# Editing a nanobody against a PepSY-like protein

The target is a beta-lactamase-inhibitor-like PepSY-like domain-containing protein from Arsenicibacter rosenii, or possibly one domain of it.

Target sequence: MPQFLEQFIEEDEVNNSEVERLNQANTAMLPASIEHLPKETIKFISQKNILADDIYTADEELTIVFYNHGKKHIVDFYPNGEIAFVIKDGNNFKTWDLNEETFYDTLINNVE

The binder is a 123-residue nanobody, which starts as: QVQLVESGGGLVQAGGSLRLSCAASGRTLSFMVMAWFRQAPGKEREFVAAVRRLGTTKYADSVKGRFTISRDNAKNTVFLQMNSLKPEDTAVYYCAAGVLGRNLNVESNYDYWGQGTQVTVSS

A model of the two together, with the target as the first chain:
Amino acid sequence: MPQFLEQFIEEDEVNNSEVERLNQANTAMLPASIEHLPKETIKFISQKNILADDIYTADEELTIVFYNHGKKHIVDFYPNGEIAFVIKDGNNFKTWDLNEETFYDTLINNVE
Amino acid sequence: QVQLVESGGGLVQAGGSLRLSCAASGRTLSFMVMAWFRQAPGKEREFVAAVRRLGTTKYADSVKGRFTISRDNAKNTVFLQMNSLKPEDTAVYYCAAGVLGRNLNVESNYDYWGQGTQVTVSS
């Protein structure tokens, strides 16, 4: 699982301008256990031909927003190592509390 | 599928205190920013305070040092402790919730709103 996603991220699918957007928006607030995951999120959605709608840091939290199939997806990275993932479909929400161990499976299984 | 219900409003004399509560039904709001806005007669609705999931807060300058926002994630409830109340604090206070954590003071970023509770501060 991590090996598939790492290979996917490392080899072919990173949009350099999107990674630069992330680097400019990201502060060094995340713990080492998850600090690499924002870039992996950008690589993951780039493989699906999705550009982030917004990337920002506010109040020490890094947020990536993207749309897929008309649904708003939000990935929040917290300084304590927690990760929140939300898919909004109109008035319906799917939400996950993630960590490094559950991050990849959850994105792979729930981002269409 | 989310309802926000405010309580705790009322009439209080200047210098007094009130505590507002906002209970969220549906139990799907653990990732939401919770906020209070207020609207005085003849004025536009304005931001009062917000609290993020992990407790980081933001306040309007006009209430800093007097108001405290807090949340109880287990009960999906947000509170506004209002101390040293002034007549200019008189307004309808609205609870709001949203999934977007950017620009916490912009009301269009909030998806859900309560009905409001009246706070009246007499001189």
């Amino acid at each position: 699982m991590p090996q598939f996603l790492e290979q996917f991220i490392e080899e072919d699918e990173v949009n350099n301008s999107e990674v630069e957007r992330l680097n400019q928006a990201n502060t060094a607030m995340l713990p080492a256990s998850i600090e690499h995951l924002p870039k992996e999120t950008i690589k993951f959605i780039s493989q699906k031909n999705i550009l982030a709608d917004d990337i920002y840091t506010a109040d020490e939290e890094l947020t990536i927003v993207f749309y897929n199939h008309g649904k708003k997806h939000i990935v929040d990275f917290y300084p304590n190592g927690e990760i929140a993932f939300v898919i909004k479909d109109g008035n319906n929400f799917k939400t996950w509390d993630l960590n490094e161990e559950t991050f990849y499976d959850t994105l792979i299984n729930n981002v269409e | 599928q989310v309802q926000l219900v405010e309580s705790g409003g009322g009439l209080v004399q200047a210098g007094g205190s009130l505590r507002l509560s906002c209970a969220a039904s549906g139990r799907t709001l653990s990732f939401m920013v919770m906020a209070w806005f207020r609207q005085a007669p003849g004025k536009e609705r304005e931001f009062v305070a917000a609290v993020r999931r992990l407790g980081t807060t933001k306040y309007a300058d006009s209430v800093k040092g007097r108001f405290t926002i807090s949340r109880d994630n287990a009960k999906n409830t947000v509170f506004l402790q209002m101390n040293s109340l002034k007549p200019e604090d008189t307004a309808v206070y609205y609870c709001a919730a949203g999934v977007l954590g950017r620009n916490l003071n912009v009301e269009s970023n909030y998806d859900y709103w309560g009905q409001g509770t009246q706070v009246t501060v007499s001189s």

Numbering runs sequentially along each chain, not by an antibody scheme. The site lies mostly on strands, where the target offers aromatic and aliphatic side chains (Y56, I74, Y78, V86, F93), acids (D54, D76, E82, D97) and lysines (K72, K88). A target loop adds A58 and D59.

Every structure and binding outcome here comes from computation rather than experiment. Each step edits the parent, the best design so far, and is judged against it.

## Step 1: L100D

The binder's L100, in CDR3, only grazes target Y56. Is L100D neutral for binding?

Result: No, it is predicted to help, and the edit is kept. D100 forms a salt bridge with target K72, while binder R102 gains contacts with target D53, D54 and V65. An underused leucine probably gives way to a useful charge pair.

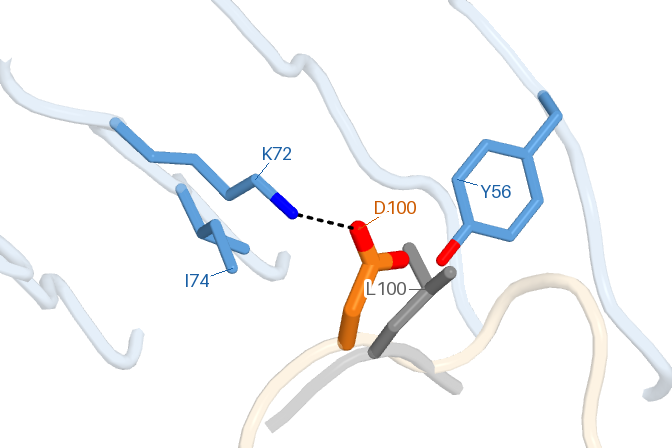
L100D, with the old side chain gray, the new one orange, and target Y56, K72 and I74 blue. The close-ups each come from a single predicted structure, whose polar contacts are dashed; some don't hold up in repeat predictions, and the text doesn't count them.

## Step 2: F31N

In CDR1, F31 rests on target F93 and T95. Would F31N hurt binding?

Result: No, little effect is predicted, and the parent stays. N31 merely brushes target A84, T95 and D97. New CDR2 contacts, including a salt bridge from R53 to target E82, may offset the lost ring.

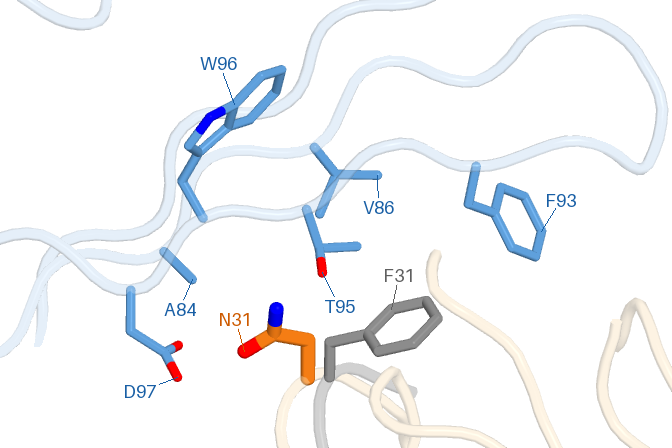
F31N beside target A84, V86, F93, T95, W96 and D97.

## Step 3: R53K and L54R

Both CDR2 residues lie against target Y78, and R53 also pairs with target D97. Suppose R53K and L54R are present. Is this a poorer binder?

Result: No, it is predicted to be better, and both edits carry forward. K53 pairs with target D76, while R54 lies on target Y78 and pairs with E82. Binder F31 trades target F93 for A84, W96 and D97. The added positive charge plausibly suits this acidic patch, though neither edit is tested alone.

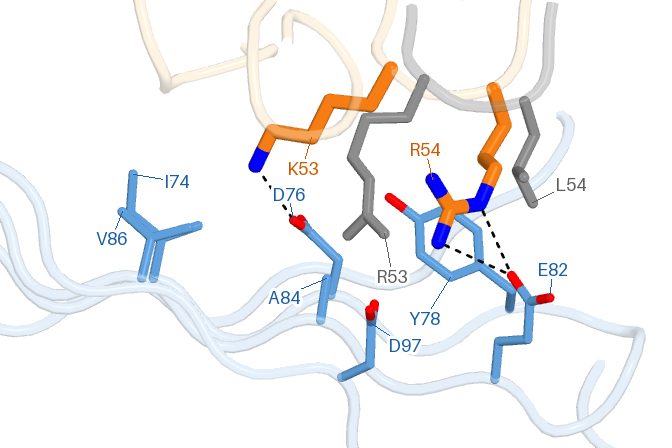
R53K and L54R near target D76, Y78, E82 and D97.

## Step 4: F31Y and K53R

Binder F31 now covers target A84, V86, T95, W96 and D97, and binder K53 pairs with target D76. Are F31Y and K53R neutral together?

Result: No, they are predicted to be detrimental. R53 keeps the salt bridge. Y31 hydrogen-bonds to target D97 but loses A84, V86 and W96, so accommodating its hydroxyl may cost packing. Either edit could be responsible.

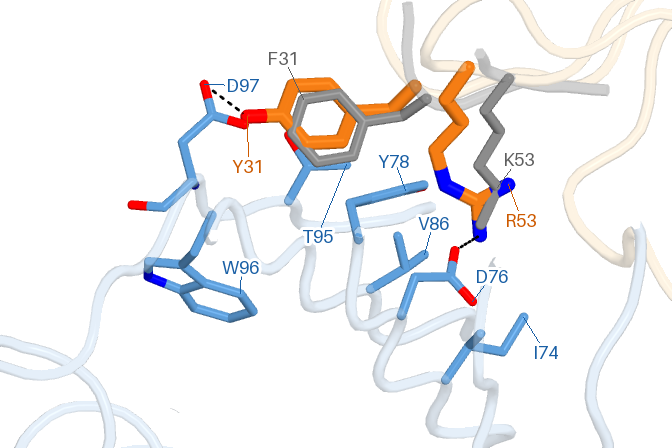
F31Y and K53R with target D76, V86, T95, W96 and D97.

## Step 5: F31D and T56R

Binder F31 occupies that same patch, and T56 in CDR2 touches target D59. Would F31D with T56R weaken binding?

Result: Yes, a large loss is predicted. The binder cannot be placed reliably, so its contacts are unknown. An aspartate at 31 might both sacrifice packing and repel target D97.

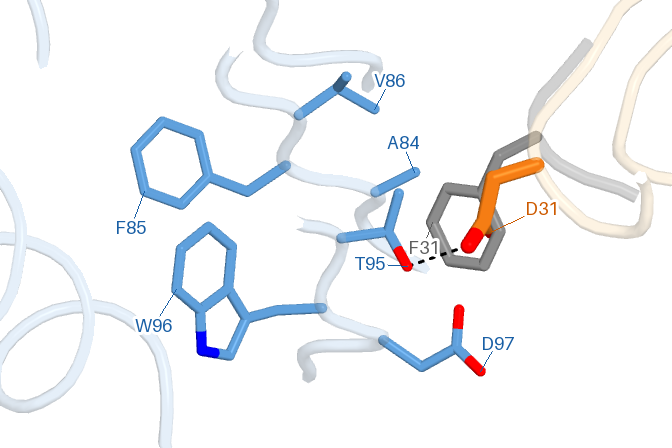
F31D with target A84, V86, T95, W96 and D97.

## Step 6: M32F, R52K, R54K and R102Q

Binder M32 grazes target F93, R52 touches target A58, and R54 holds target Y78 and E82. In CDR3, R102 pairs with target D54 and lies on Y56. Suppose M32 becomes phenylalanine, R52 and R54 lysine, and R102 glutamine. Is the binder poorer?

Result: Yes, far poorer by prediction. Yet F32 meets target F93, K52 pairs with target D59 and E61, and K54 keeps its partners. Q102 reduces the salt bridge with target D54 to a hydrogen bond, a plausible but unisolated cause.

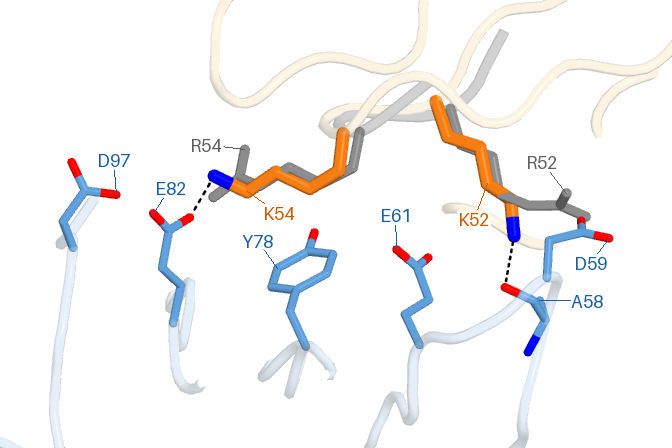
R54K and R52K near target A58, D59, E61, Y78 and E82.

## Step 7: Y112F

Y112 in CDR3 sits against target N91 and F93 and hydrogen-bonds to the N91 backbone. Is removing its hydroxyl with Y112F neutral?

Result: No, computed binding improves, and F112 enters the parent. The ring keeps both partners, and binder R52 gains a salt bridge with target E61. The hydrogen bond seems dispensable here, though the local contacts do not explain the gain.

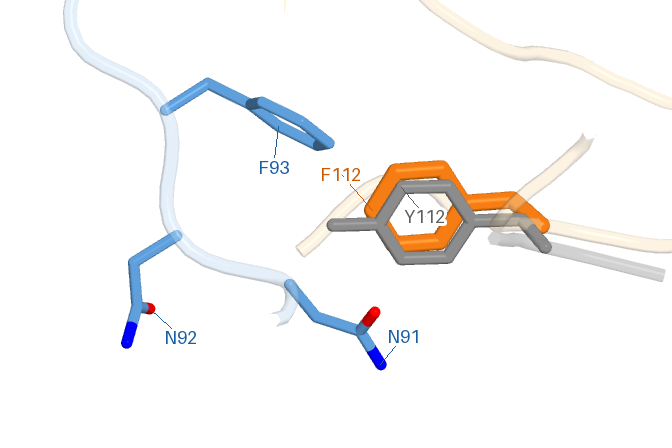
Y112F beside target N91, N92 and F93.

## Step 8: M32L and G101S

M32 in CDR1 has no lasting contact, and G101 in CDR3 skims target Y56. Would M32L with G101S hurt?

Result: Yes, the pair is predicted to hurt. L32 reaches target F93, and S101 hydrogen-bonds to target Y56 and E61. However, binder R52 loses its bridge to E61, and R102, while gaining target D53, approaches the like-charged K72. These costs may outweigh the new bonds.

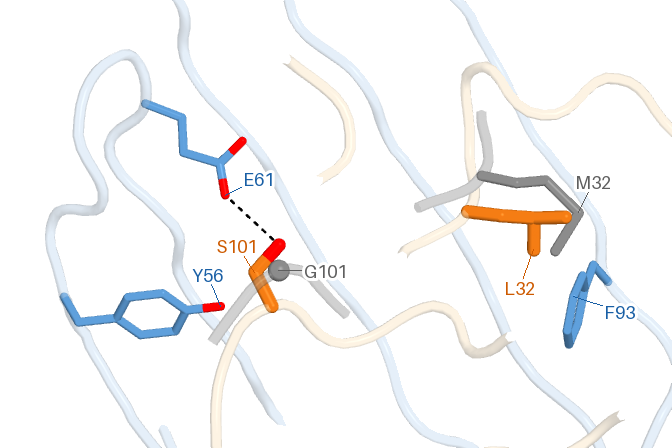
G101S and M32L with target Y56, E61 and F93.

## Step 9: M32L

The parent's M32 still lacks a steady partner. Suppose M32L comes alone. Is the binder poorer?

Result: No, it is predicted to be about as good, and the parent stands. L32 touches target F93 to no clear benefit. This points to G101S as the likely liability in step 8.

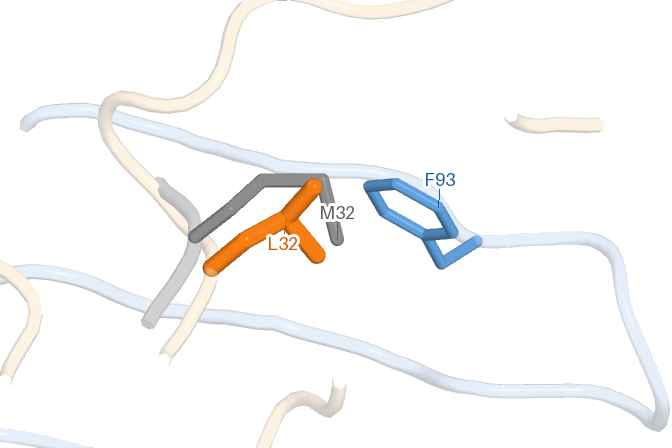
M32L beside target F93.

## Step 10: R54K and R102F

Binder R54 lies on target Y78 and pairs with E82 and D97, while binder R102 engages target D54 and Y56. Are R54K and R102F neutral?

Result: No, predicted binding falls sharply. K54 loses target D97, and F102 keeps target Y56 but loses D54. Step 6 also replaces both arginines, suggesting that at least one matters for its reach or charge.

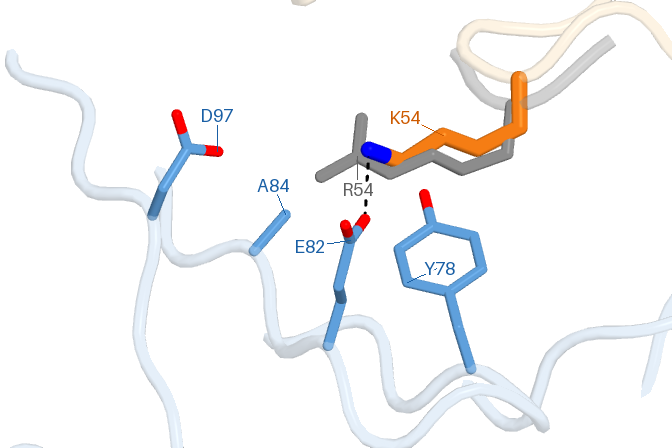
R54K near target Y78, E82, A84 and D97.

## Step 11: G101R

Binder G101 has no side chain and scarcely meets target Y56. Would G101R hurt binding?

Result: Yes, it is predicted to hurt greatly. R101 forms salt bridges with target E61 and D76, but the binder shifts, and its R52 and K53 lose those very partners. The new arginine apparently competes for acids that are already engaged.

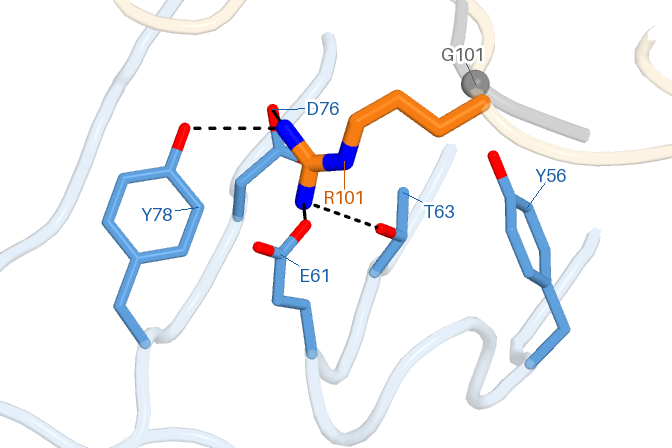
G101R among target Y56, E61, T63, D76 and Y78.

## Step 12: M32L, K53R and F112Y

Binder M32 has no steady contact, K53 pairs with target D76, and F112 rests on target N91 and F93. Suppose M32L, K53R and F112Y are present. Does binding suffer?

Result: Yes, it is expected to weaken. L32 meets target F93, R53 keeps the bridge, and Y112 bonds to the target N91 backbone, but binder D100 loses a hydrogen bond to target Y56. Since M32L alone is neutral, suspicion falls on K53R and the reversal of step 7.

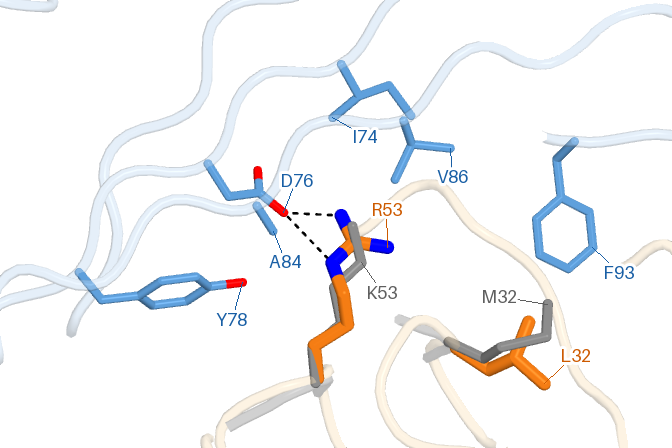
K53R and M32L with target D76, Y78 and F93.

## Step 13: M32L, T56G, N103Y and F112Y

Binder M32 and N103 (CDR3) lack steady partners, T56 touches target D59, and F112 touches target N91 and F93. Is combining M32L, T56G, N103Y and F112Y neutral?

Result: No, it is predicted to be beneficial, and all four are kept. L32 meets target F93 and Y112 regains its backbone bond, while G56 and Y103 only brush target D59 and D54, respectively. Binder R52 settles against D59, perhaps using room the threonine leaves. The gain cannot be assigned to any single edit.

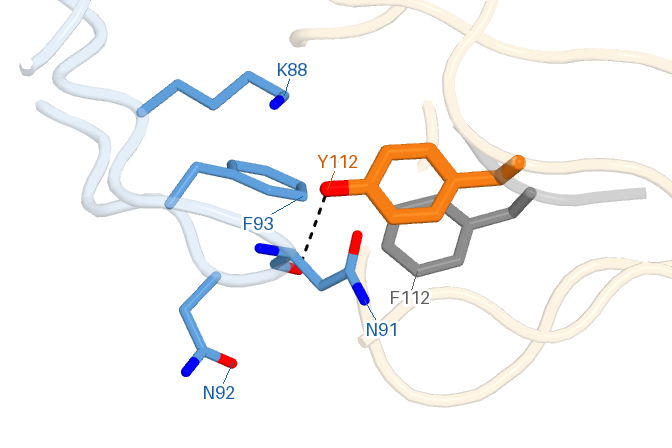
F112Y beside target K88, N91, N92 and F93.

## Step 14: L32W, R52Y and V99I

Binder L32 touches target F93, R52 pairs with target D59 and E61, and V99 in CDR3 sits on target I74, V86 and K88. Would L32W, R52Y and V99I hurt?

Result: No, they are predicted to help, and all join the parent. W32 stays on target F93, and I99 adds it to the valine's contacts. Y52 lies against target A58 and D59, and binder G56 gains a backbone hydrogen bond to D59. Fuller packing from the edits together probably outweighs the lost salt bridges.

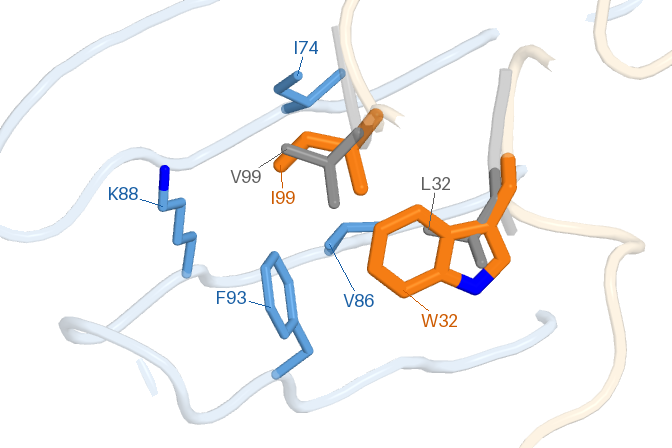
V99I and L32W with target I74, V86, K88 and F93.

## Step 15: Y52W, D100H and R102L

Binder Y52 rests on target A58 and D59, while D100 and R102 pair with target K72 and D54, respectively. Suppose Y52W, D100H and R102L are present. Is this a poorer binder?

Result: Yes, it is predicted to be much poorer, with no dependable model of the complex. Removing both charges from CDR3 is a likely cause, although the bulkier W52 may contribute.

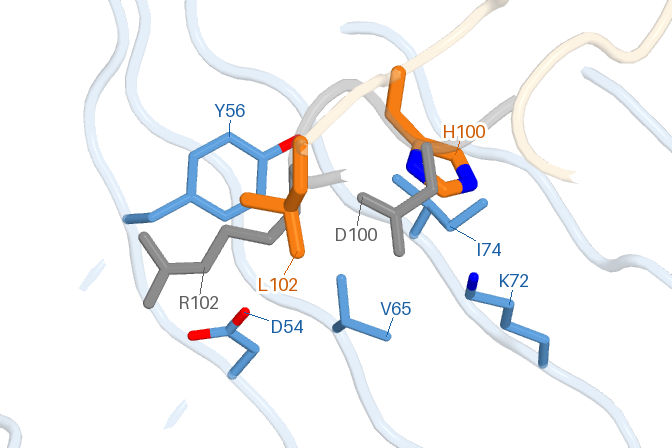
D100H and R102L with target D54, Y56, V65, K72 and I74.

## Step 16: Y52D, R54N, G56A and I99T

Binder Y52 and G56 contact target D59, R54 holds target Y78 and E82, and I99 covers the patch around target V86. Are Y52D, R54N, G56A and I99T neutral together?

Result: No, they are predicted to be very detrimental, and the binding geometry is uncertain. D52 may repel target D59, N54 lacks the charge to pair with target E82, and T99 offers less nonpolar surface. Their shares cannot be separated.

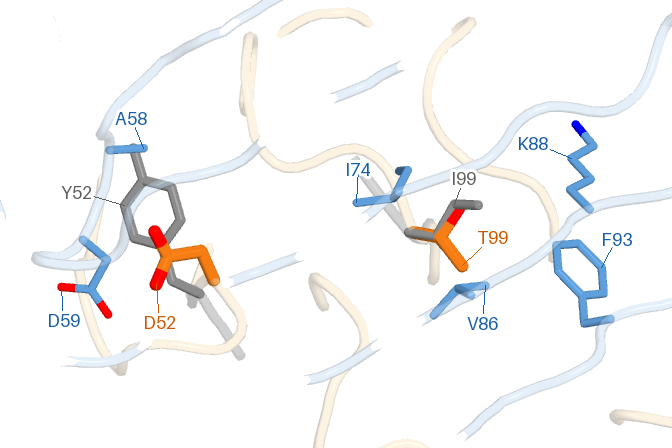
I99T and Y52D, laid onto the parent's pose, with target A58, D59, I74, V86, K88 and F93.

## Step 17: R27W, R54N, G56Y and R102F

R27 in CDR1 hydrogen-bonds to target T95 and the F93 backbone. Binder R54, G56 and R102 engage target E82, D59 and D54, respectively. Would R27W, R54N, G56Y and R102F hurt?

Result: Yes, modelled binding drops steeply, and no trustworthy placement emerges. Stripping three arginines plausibly weakens attraction to this acidic target, and the new rings may not fit.

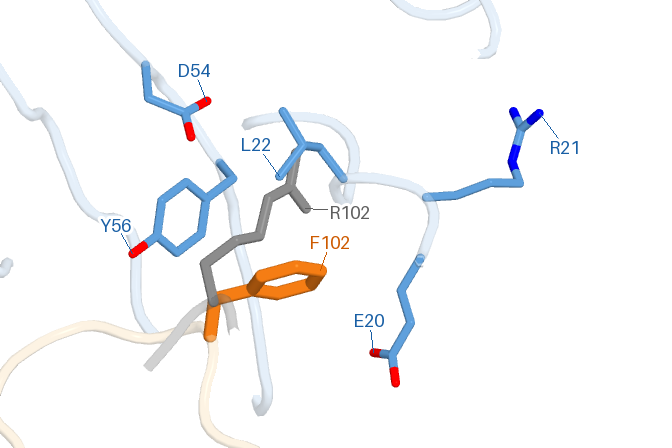
R102F with target E20, R21, L22, D54 and Y56.

## Step 18: F31L, R54E, G56V and Y112H

Binder F31 covers the patch around target W96, R54 pairs with target E82, G56 bonds to target D59, and Y112 meets target N91 and F93. Suppose F31L, R54E, G56V and Y112H come together. Is the binder poorer?

Result: Yes, far poorer in the prediction, which leaves its position unresolved. E54 could repel target E82, and the smaller residues at 31 and 112 may lose packing.

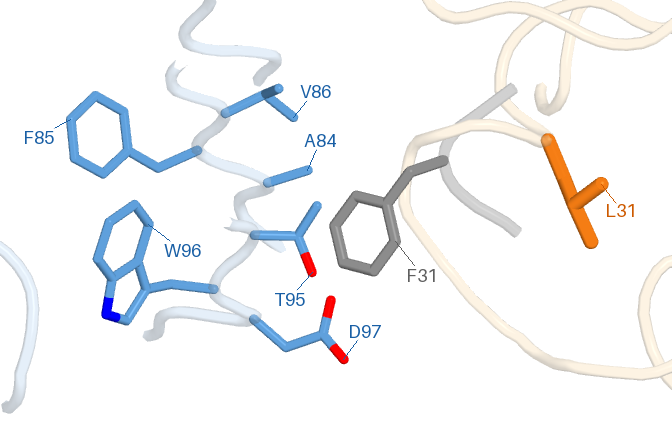
F31L with target A84, V86, T95, W96 and D97.

## Step 19: G56A, I99Y and Y112F

Binder G56 bonds to target D59, I99 sits on target I74, V86, K88 and F93, and Y112 contacts target N91 and F93. Are G56A, I99Y and Y112F neutral?

Result: No, they are predicted to be detrimental. A56 keeps the backbone bond and F112 keeps target F93, but Y99 leaves target I74 and K88 for T95. The binder shifts, and its R27 loses its hydrogen bonds. Since Y112F alone helps in step 7, an oversized Y99 is a reasonable, unproven suspect.

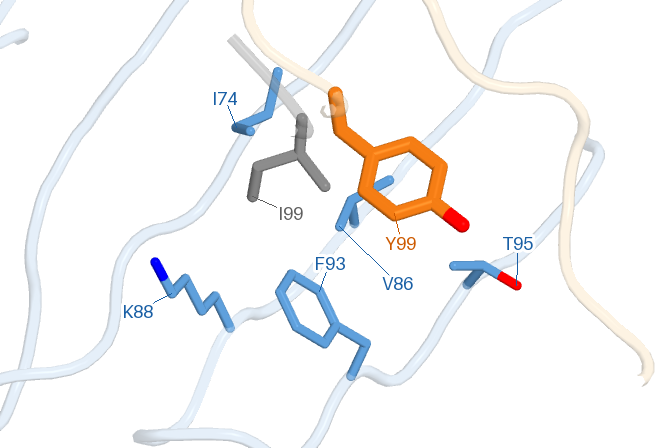
I99Y among target I74, V86, K88, F93 and T95.

## The final design

The best design comes from step 14 and is predicted to bind far better than the start. Its net edits are M32W, R52Y, R53K, L54R, T56G, V99I, L100D and N103Y.

Final sequence: QVQLVESGGGLVQAGGSLRLSCAASGRTLSFWVMAWFRQAPGKEREFVAAVYKRGGTKYADSVKGRFTISRDNAKNTVFLQMNSLKPEDTAVYYCAAGIDGRYLNVESNYDYWGQGTQVTVSS

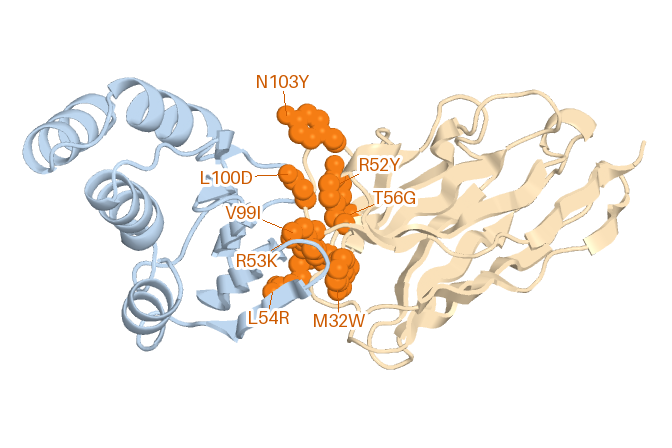
The final complex, with the target pale blue, the binder pale orange, and side chains that differ from the start as orange spheres.

## What this target wants

The predictions favor charges matched to particular partners. The binder's K53, R54 and R102 meet the target's D76, E82 and D54, and its D100 and D111 meet the target's K72 and K88.

They also favor close nonpolar packing: binder W32, I99 and an aromatic residue at 112 around target F93, and Y52 against target A58 and D59. In CDR1, R27 supplies hydrogen bonds and F31 covers the patch around target W96, although asparagine at 31 is tolerated in an early parent. Glycines at binder 56 and 101 make backbone hydrogen bonds to target D59 and Y56. Many of these preferences rest on combined edits.

The predictions argue against serine or arginine at binder 101, replacing R54 and R102 together, and probably a bulky ring at 99 or acids facing the target's acids. A new contact seems worth little when it takes a partner from another binder residue.